Substitutions in a minibinder against a PaaI family thioesterase

The target is a PaaI family thioesterase from Moraxellaceae. All structures and binding effects here are predicted in silico, not measured.

Target sequence: MEENRPNNRAAHINQLILEGIPASNASGFRVDQVDLPTVTCILPFHAKQIRPGNTISGPTMMMLADAAMYALILALDDTQRMSVTQDLHIHFLARPAAAQDLQAIVTLVKQGRRSVVMRVDIYSVASESEKKLVAFATGTYALVI

Starting binder, 73 residues: QVSFEDAEVSFRVSKKNGIIEVRLTVKYKDDDGKYVTEPYVATRSSSGDDGRVAFAARALAQALLLLFFRAFV

Predicted complex (target, then binder):
Amino acid sequence: MEENRPNNRAAHINQLILEGIPASNASGFRVDQVDLPTVTCILPFHAKQIRPGNTISGPTMMMLADAAMYALILALDDTQRMSVTQDLHIHFLARPAAAQDLQAIVTLVKQGRRSVVMRVDIYSVASESEKKLVAFATGTYALVI
Amino acid sequence: QVSFEDAEVSFRVSKKNGIIEVRLTVKYKDDDGKYVTEPYVATRSSSGDDGRVAFAARALAQALLLLFFRAFV
């Protein structure tokens, strides 16, 4: 009997994301834990991002929120690889620390027949016990029927 | 200059007749403390399956956002 461990489920979803969002591969984005109705994702800080002005930016957090929502869609139904973002609204609450990973926690709000509404909380992670909320988003995915 | 911490950004993606439209709306506080809302629109042709559409829409939204934040950094 195979245990349905979070790492095994997360690894499957990470493979699907690698295939469906090529840009996420370059970023190091990964699903860390699947515990429906919640998925936890990490965007690691990369030393290769040492460029003037290459701090963590609004586009980066928006991409993270979108990738996290896609991860939740696949965790709900892994046949939805072709689902698309319909809308996203993000509030930038604080500037993330330059040398910290970002954690996105995406939560299911409403699963409809044609669309799924989600919320995403984005944290800047100082340590395993210390994180700061830096952005909050809501969004909707349109499902393939 | 716009403070990152004062901004809200939304985008909405639509597809009609093989054209992906991304509408980006940015709300921020100007130097006088007044909220300003600015829309941006971009379009791109898509040859058509939903995965390619999703990828194209995400890339277009990111390009618009990078252009916007460069102007407001």
């Amino acid at each position: 009997m195979e245990e349905n461990r979070p790492n095994n489920r997360a690894a499957h979803i990470n493979q699907l994301i690698l295939e469906g969002i090529p840009a996420s591969n370059a970023s190091g984005f990964r699903v860390d834990q699947v515990d429906l109705p919640t998925v936890t994702c990490i965007l690691p800080f990369h030393a290769k991002q040492i460029r003037p002005g290459n701090t963590i930016s609004g586009p980066t957090m928006m991409m993270l929120a979108d990738a996290a929502m896609y991860a939740l869609i696949l965790a709900l139904d892994d046949t939805q690889r072709m689902s698309v973002t319909q809308d996203l609204h993000i509030h930038f609450l604080a500037r993330p620390a330059a040398a910290q990973d970002l954690q996105a926690i995406v939560t299911l709000v409403k699963q409809g027949r044609r669309s799924v509404v989600m919320r995403v909380d984005i944290y800047s992670v100082a340590s395993e016990s210390e994180k700061k909320l830096v952005a909050f988003a809501t969004g909707t995915y349109a499902l393939v029927i | 200059q716009v403070s990152f911490e004062d901004a809200e950004v939304s985008f909405r993606v639509s597809k009609k007749n093989g054209i992906i439209e991304v509408r980006l709306t940015v709300k921020y506080k100007d130097d006088d403390g007044k909220y300003v809302t600015e829309p941006y629109v971009a379009t791109r042709s898509s040859s058509g399956d939903d995965g390619r559409v999703a990828f194209a829409a995400r890339a277009l939204a990111q390009a618009l956002l990078l252009l916007f934040f460069r102007a407001f950094v």

The binder's first strand runs alongside a target strand, with binder Ala7, Val9, Phe11 and Val13 making backbone hydrogen bonds to target Phe92, Ile90, Leu88 and Gln86, respectively. The binder's helix lies against target Gly58, Pro59, Met62 and Met63, and its Arg58 forms a salt bridge with target Asp66. Each variant is built on and compared with the template, the best design so far.

The first variant combines Glu8→Gln, Phe11→Ser and Arg12→Ile. Glu8 hydrogen-bonds to target His89, Phe11 packs against target Met62, Thr85 and Leu88, and Arg12 touches target Asp87. Carrying these, the binder is predicted to be severely impaired in binding. No reliable pose emerges. Replacing a large hydrophobic ring with serine may be costly, but the three effects cannot be separated.

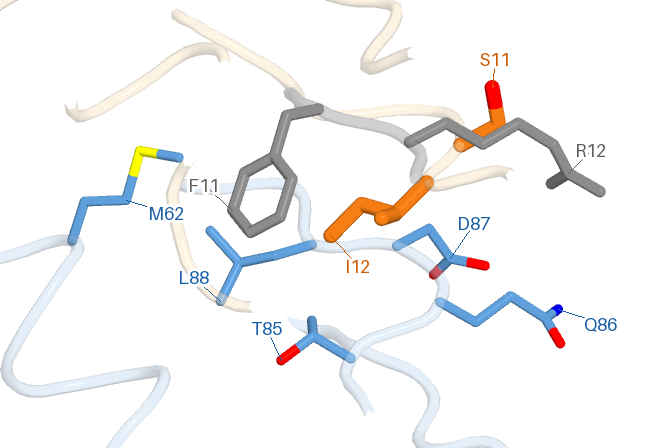
Phe11→Ser and Arg12→Ile, overlaid on the template's pose near target Met62 and Thr85 to Leu88, with old side chains gray, new ones orange and target residues blue. The close-ups each come from a single predicted structure, whose polar contacts are dashed; the description keeps to bonds found in a majority of the models.

Next come Phe4→Trp, Asp6→Gly and Phe11→Leu. Phe4 contacts target Ser57, Gly58, Met61, Phe92 and Arg95, Asp6 grazes target Phe92, and Phe11 sits as before. The computed verdict is a gain, and this variant becomes the template. Trp4 covers target Met61, Phe92, Arg95 and Pro96, and Gly6 adds a backbone hydrogen bond to target Phe92. Leu11 keeps the strand pairing with less packing. The broader ring and more flexible loop plausibly help together.

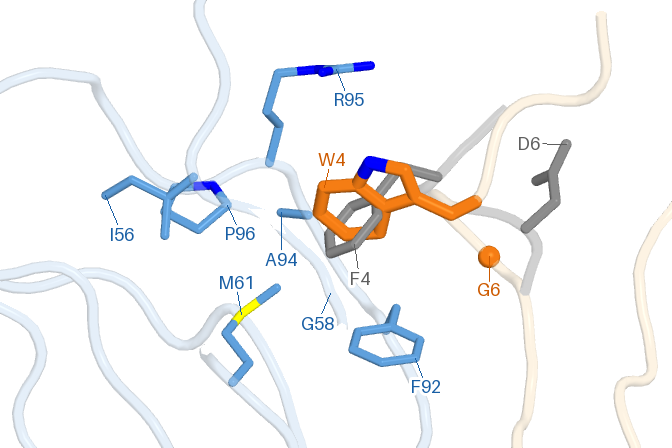
Phe4→Trp and Asp6→Gly near target Met61, Phe92, Arg95 and Pro96.

In the helix, Leu65→Lys and Leu66→Gly replace residues that rest on target Met62 and brush target Pro59, respectively. The pair seems inconsequential for predicted binding, and the template stays. Lys65 still lies on the methionine, presumably through its aliphatic stem, while Gly66 has no lasting contact.

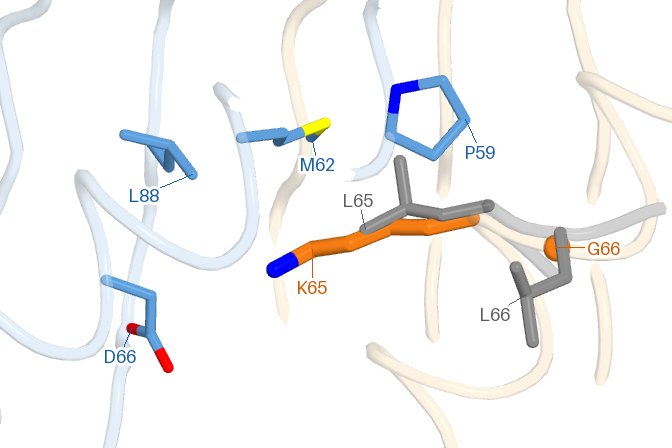
Leu65→Lys and Leu66→Gly near target Pro59 and Met62.

Another variant carries Glu5→Ser, Leu11→Asn and Arg58→Tyr. Glu5 touches target Ala94, Leu11 pairs with target Leu88, and Arg58 now hydrogen-bonds to the backbone of target Ser83. Compared with the template, this produces far looser predicted binding. The pose is too uncertain to read. A polar residue at 11 and the loss of the arginine are both plausible causes.

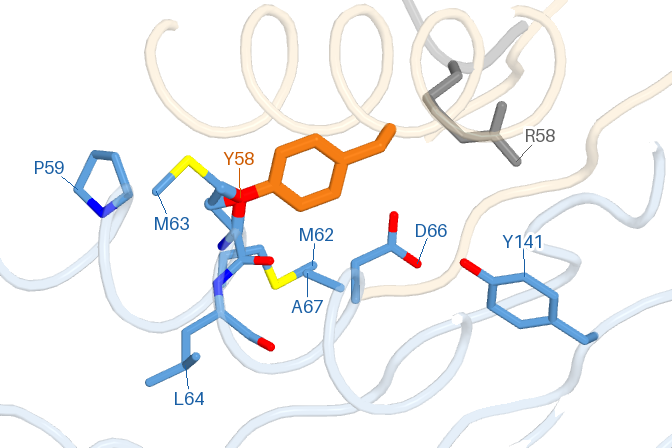
Arg58→Tyr near target Met62, Met63, Asp66 and Tyr141.

Ala7→Gly, Gln62→Tyr and Leu65→Phe alter residues that pair with target Phe92, touch target Met63 and rest on target Met62, respectively. The modelled verdict is neutral, so none is kept. Gly7 and Tyr62 preserve the old contacts, and Phe65 also reaches target Gly58 and Pro59. The contacts do not explain why this wider coverage brings no benefit.

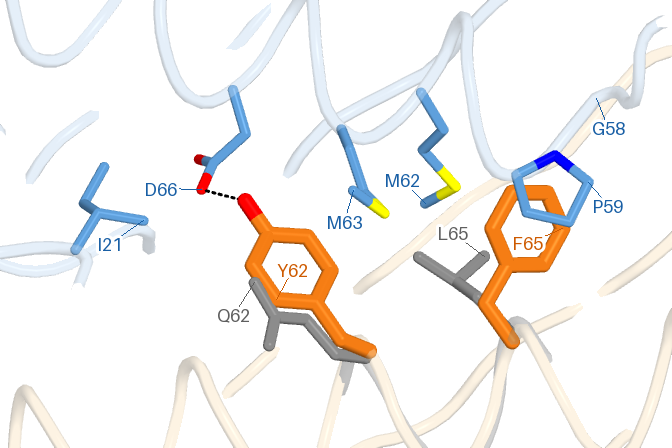
Leu65→Phe and Gln62→Tyr near target Gly58, Pro59, Met62 and Met63.

Gly51→Val, Ala54→Leu and Leu66→Tyr enlarge three helix residues. Gly51 skims target Met82, Ala54 meets target Val84, and Leu66 brushes target Pro59. The prediction is essentially unaltered binding, and the template stands. Val51 and Leu54 pack against the same neighbors, Tyr66 finds no steady partner, and binder Gln62 leaves target Met63. Added bulk here seems to offer no net advantage.

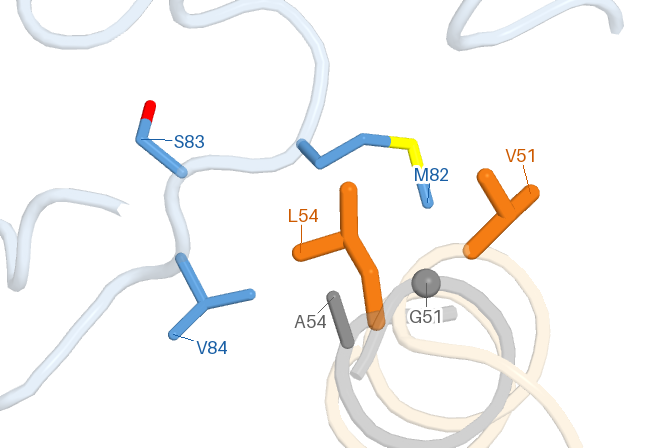
Ala54→Leu and Gly51→Val beside target Met82, Ser83 and Val84.

Leu65→Ile comes with Phe69→Leu. Leu65 contacts target Met62, and Phe69 contacts target Gly58, Pro59 and Phe92. With these, the binder is improved in predicted binding and becomes the template. Ile65 spans target Pro59, Met62 and Met63, Leu69 retains only the proline, and binder Leu66 gains target Met63. The smaller residue at 69 may let the helix settle more closely on this hydrophobic patch, though neither substitution is tested alone.

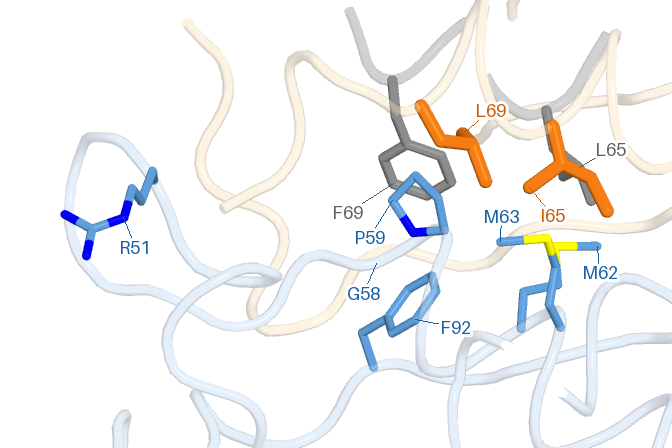
Leu65→Ile and Phe69→Leu near target Pro59, Met62, Met63 and Phe92.

Ala7→Tyr, Glu8→Leu and Val9→Asp fall at the start of the paired segment. Ala7 pairs with target Phe92, Glu8 contacts target His89 and His91, and Val9 packs against target Met62 and Phe92. The computed verdict is a heavy loss. No dependable pose results. Aspartate would put a negative charge against hydrophobic residues, and leucine cannot hydrogen-bond to the histidine through its side chain, so either could contribute.

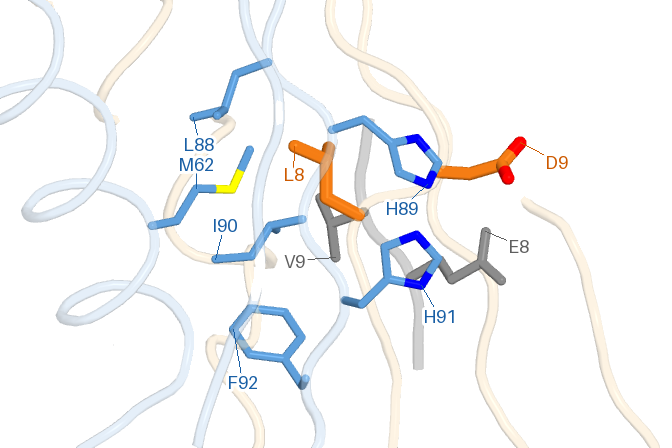
Glu8→Leu and Val9→Asp, overlaid on the template's pose near target Met62 and His89 to Phe92.

Ile65→Met and Leu69→Ser revisit the residues covering target Pro59, with Ile65 also touching both nearby target methionines. These appear to make little difference to predicted binding and are not kept. Met65 holds target Met62 and Met63, and Ser69 still meets the proline, suggesting that this patch accepts several shapes.

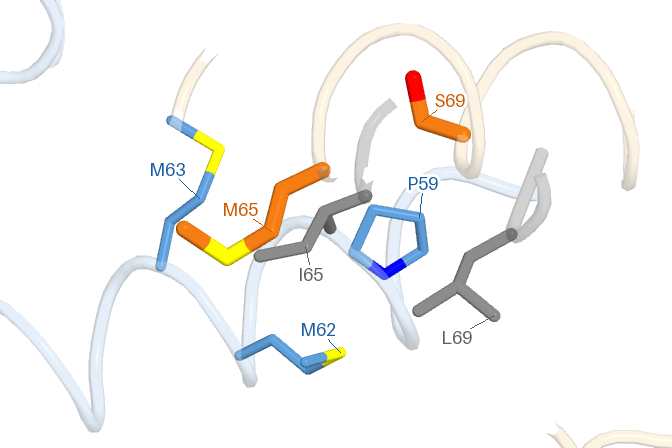
Ile65→Met and Leu69→Ser near target Pro59, Met62 and Met63.

Val9→Ala is paired with Val73→Phe. Val9 lies on target Met62 and Phe92, and the terminal Val73 touches target Thr55. Together they produce tighter predicted binding, giving a new template. Ala9 keeps the valine's contacts, and Phe73 moves onto target Phe92. Binder Ala7 and Leu69 also pack on that ring, and Arg58 adds a hydrogen bond to the backbone of target Arg81, although Gly6 loses its bond. Trimming position 9 may make room for nonpolar groups to gather around target Phe92.

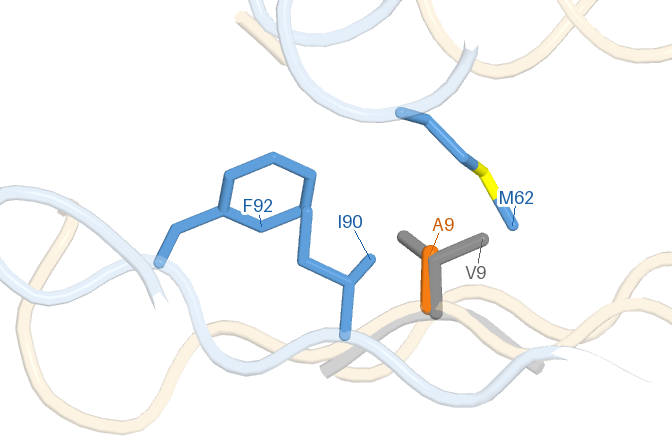
Val9→Ala near target Met62, Ile90 and Phe92.

Arg12→Lys and Gln62→Asn are conservative substitutions. Arg12 only grazes target Gln86 and Asp87, and Gln62 only grazes target Met63. The predicted effect is neutral, leaving the template in place. Both new residues remain equally marginal, which probably accounts for the result.

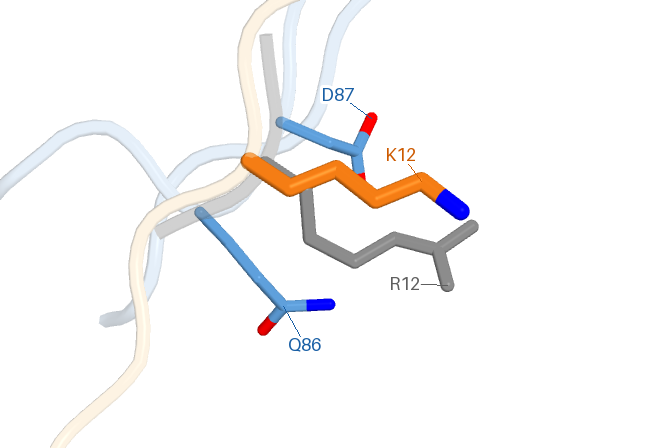
Arg12→Lys beside target Gln86 and Asp87.

Trp4→Asp and Ala7→Leu follow. Trp4 spreads over target Met61, Phe92 and Ala94 to Pro96, while Ala7 both pairs with and packs against target Phe92. The model gives about the same binding, and neither is adopted. Asp4 touches only target Arg95, Leu7 keeps the alanine's contacts, and binder Phe73 extends to target Gly58 and Arg95. That extension may offset the missing tryptophan, which appears dispensable in this setting.

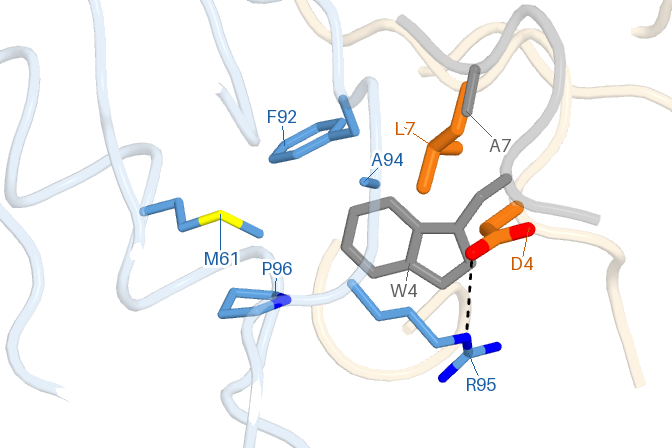
Trp4→Asp and Ala7→Leu near target Met61, Phe92, Arg95 and Pro96.

Val13→Thr is combined with Arg70→Lys. Val13 packs against target Thr85 and pairs with target Gln86, while Arg70 skims target Pro59. Carrying both, the binder is about unchanged in predicted binding, so the template holds. Thr13 keeps the pairing and hydrogen-bonds to the backbone of target Thr85, and Lys70 rests on the proline. Threonine is branched like valine and probably suits the strand equally well.

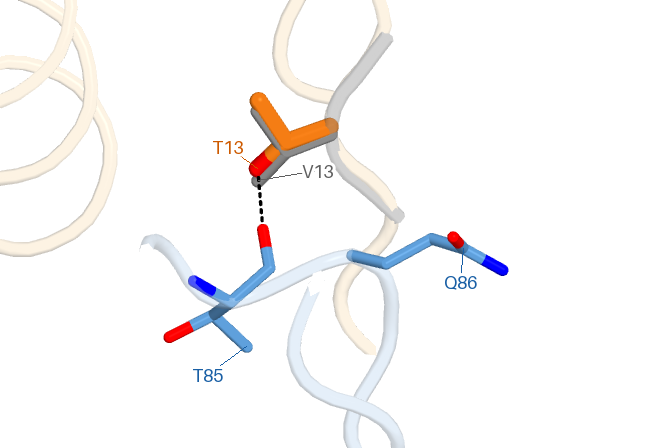
Val13→Thr beside target Thr85 and Gln86.

Ser10→Pro and Leu69→Phe replace a strand residue touching target His89 and a helix residue now contacting target Gly58, Pro59, Met62 and Phe92. The computed verdict is a large loss. No trustworthy pose is found. Proline lacks a backbone NH and probably distorts the pairing strand. Phe69 was accommodated in earlier templates, though it might now crowd Phe73.

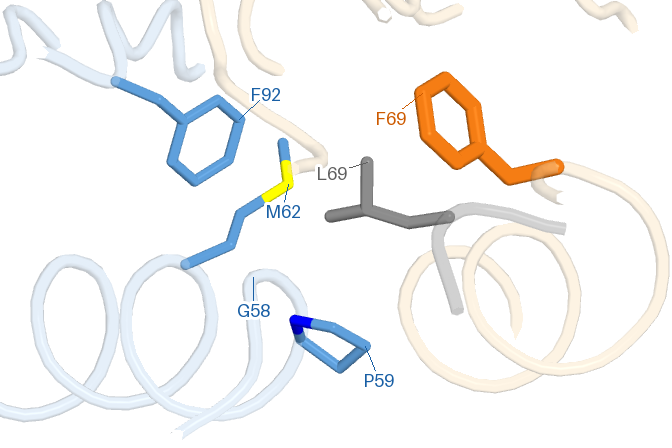
Leu69→Phe, overlaid on the template's pose near target Gly58, Pro59, Met62 and Phe92.

Ala9→Arg and Arg58→Asn change the residue lying on target Met62 and Phe92 and the one bonding to the backbone of target Arg81 and Ser83. The pair proves strongly unfavorable to predicted binding. Arg9 keeps the alanine's contacts, but binder Leu69 loses those same two target residues, and Asn58 barely reaches target Ser83 to Thr85. A long charged side chain may displace the helix, and asparagine seems too short to replace the arginine's bonds.

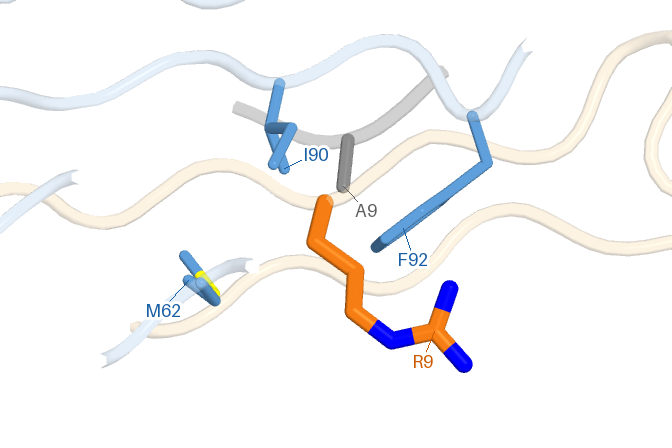
Ala9→Arg near target Met62, Ile90 and Phe92.

Arg12→Leu and Arg58→Glu remove the arginine grazing target Gln86 and Asp87 and the one bonded to the target backbone. Relative to the template, they produce looser predicted binding. Leu12 stays marginal, whereas Glu58 loses the hydrogen bonds and sits near the like-charged target Asp66. That repulsion makes position 58 the likelier cause.

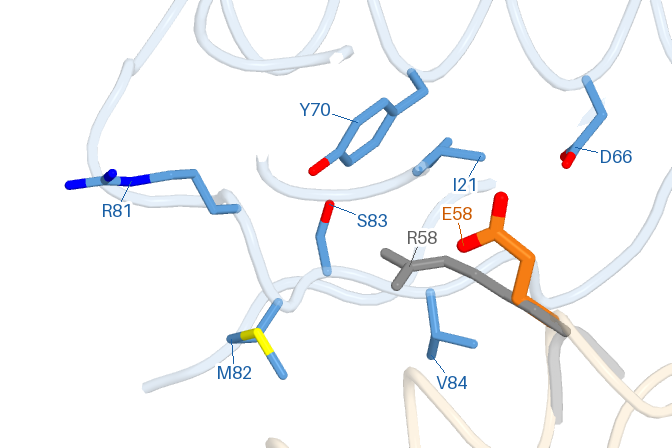
Arg58→Glu near target Asp66, Arg81 and Ser83.

The best design overall carries Phe4→Trp, Asp6→Gly, Val9→Ala, Phe11→Leu, Leu65→Ile, Phe69→Leu and Val73→Phe. It is predicted to bind far better than the start, with a confidently modelled interface.

Final binder: QVSWEGAEASLRVSKKNGIIEVRLTVKYKDDDGKYVTEPYVATRSSSGDDGRVAFAARALAQALILLFLRAFF

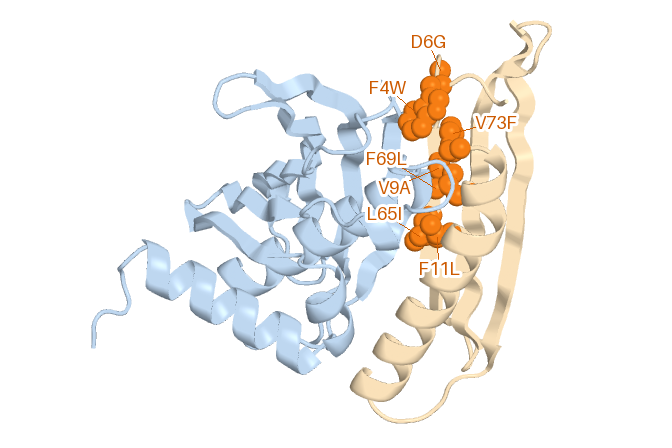
The final complex, with the target pale blue, the binder pale orange and side chains that differ from the start as orange spheres.

The predictions favor a binder whose residues 7 to 13 pair with the target strand from Gln86 to Phe92. They favor a small nonpolar residue at binder position 9, a hydrophobic one at 11, and glutamate at 8 facing target His89. Aliphatic residues at binder 65 and 69 suit the patch around target Pro59, Met62 and Met63, although alternatives are tolerated, and an aromatic residue at 73 suits target Phe92. Arginine at binder 58 supplies a long, positive hydrogen-bond donor near target Asp66 and the Arg81 to Ser83 backbone. Binder positions 4, 62 and 66 are more forgiving. Judging from combined substitutions, the things to avoid are charge at 9, proline at 10, small polar residues at 11, and replacing the arginine at 58.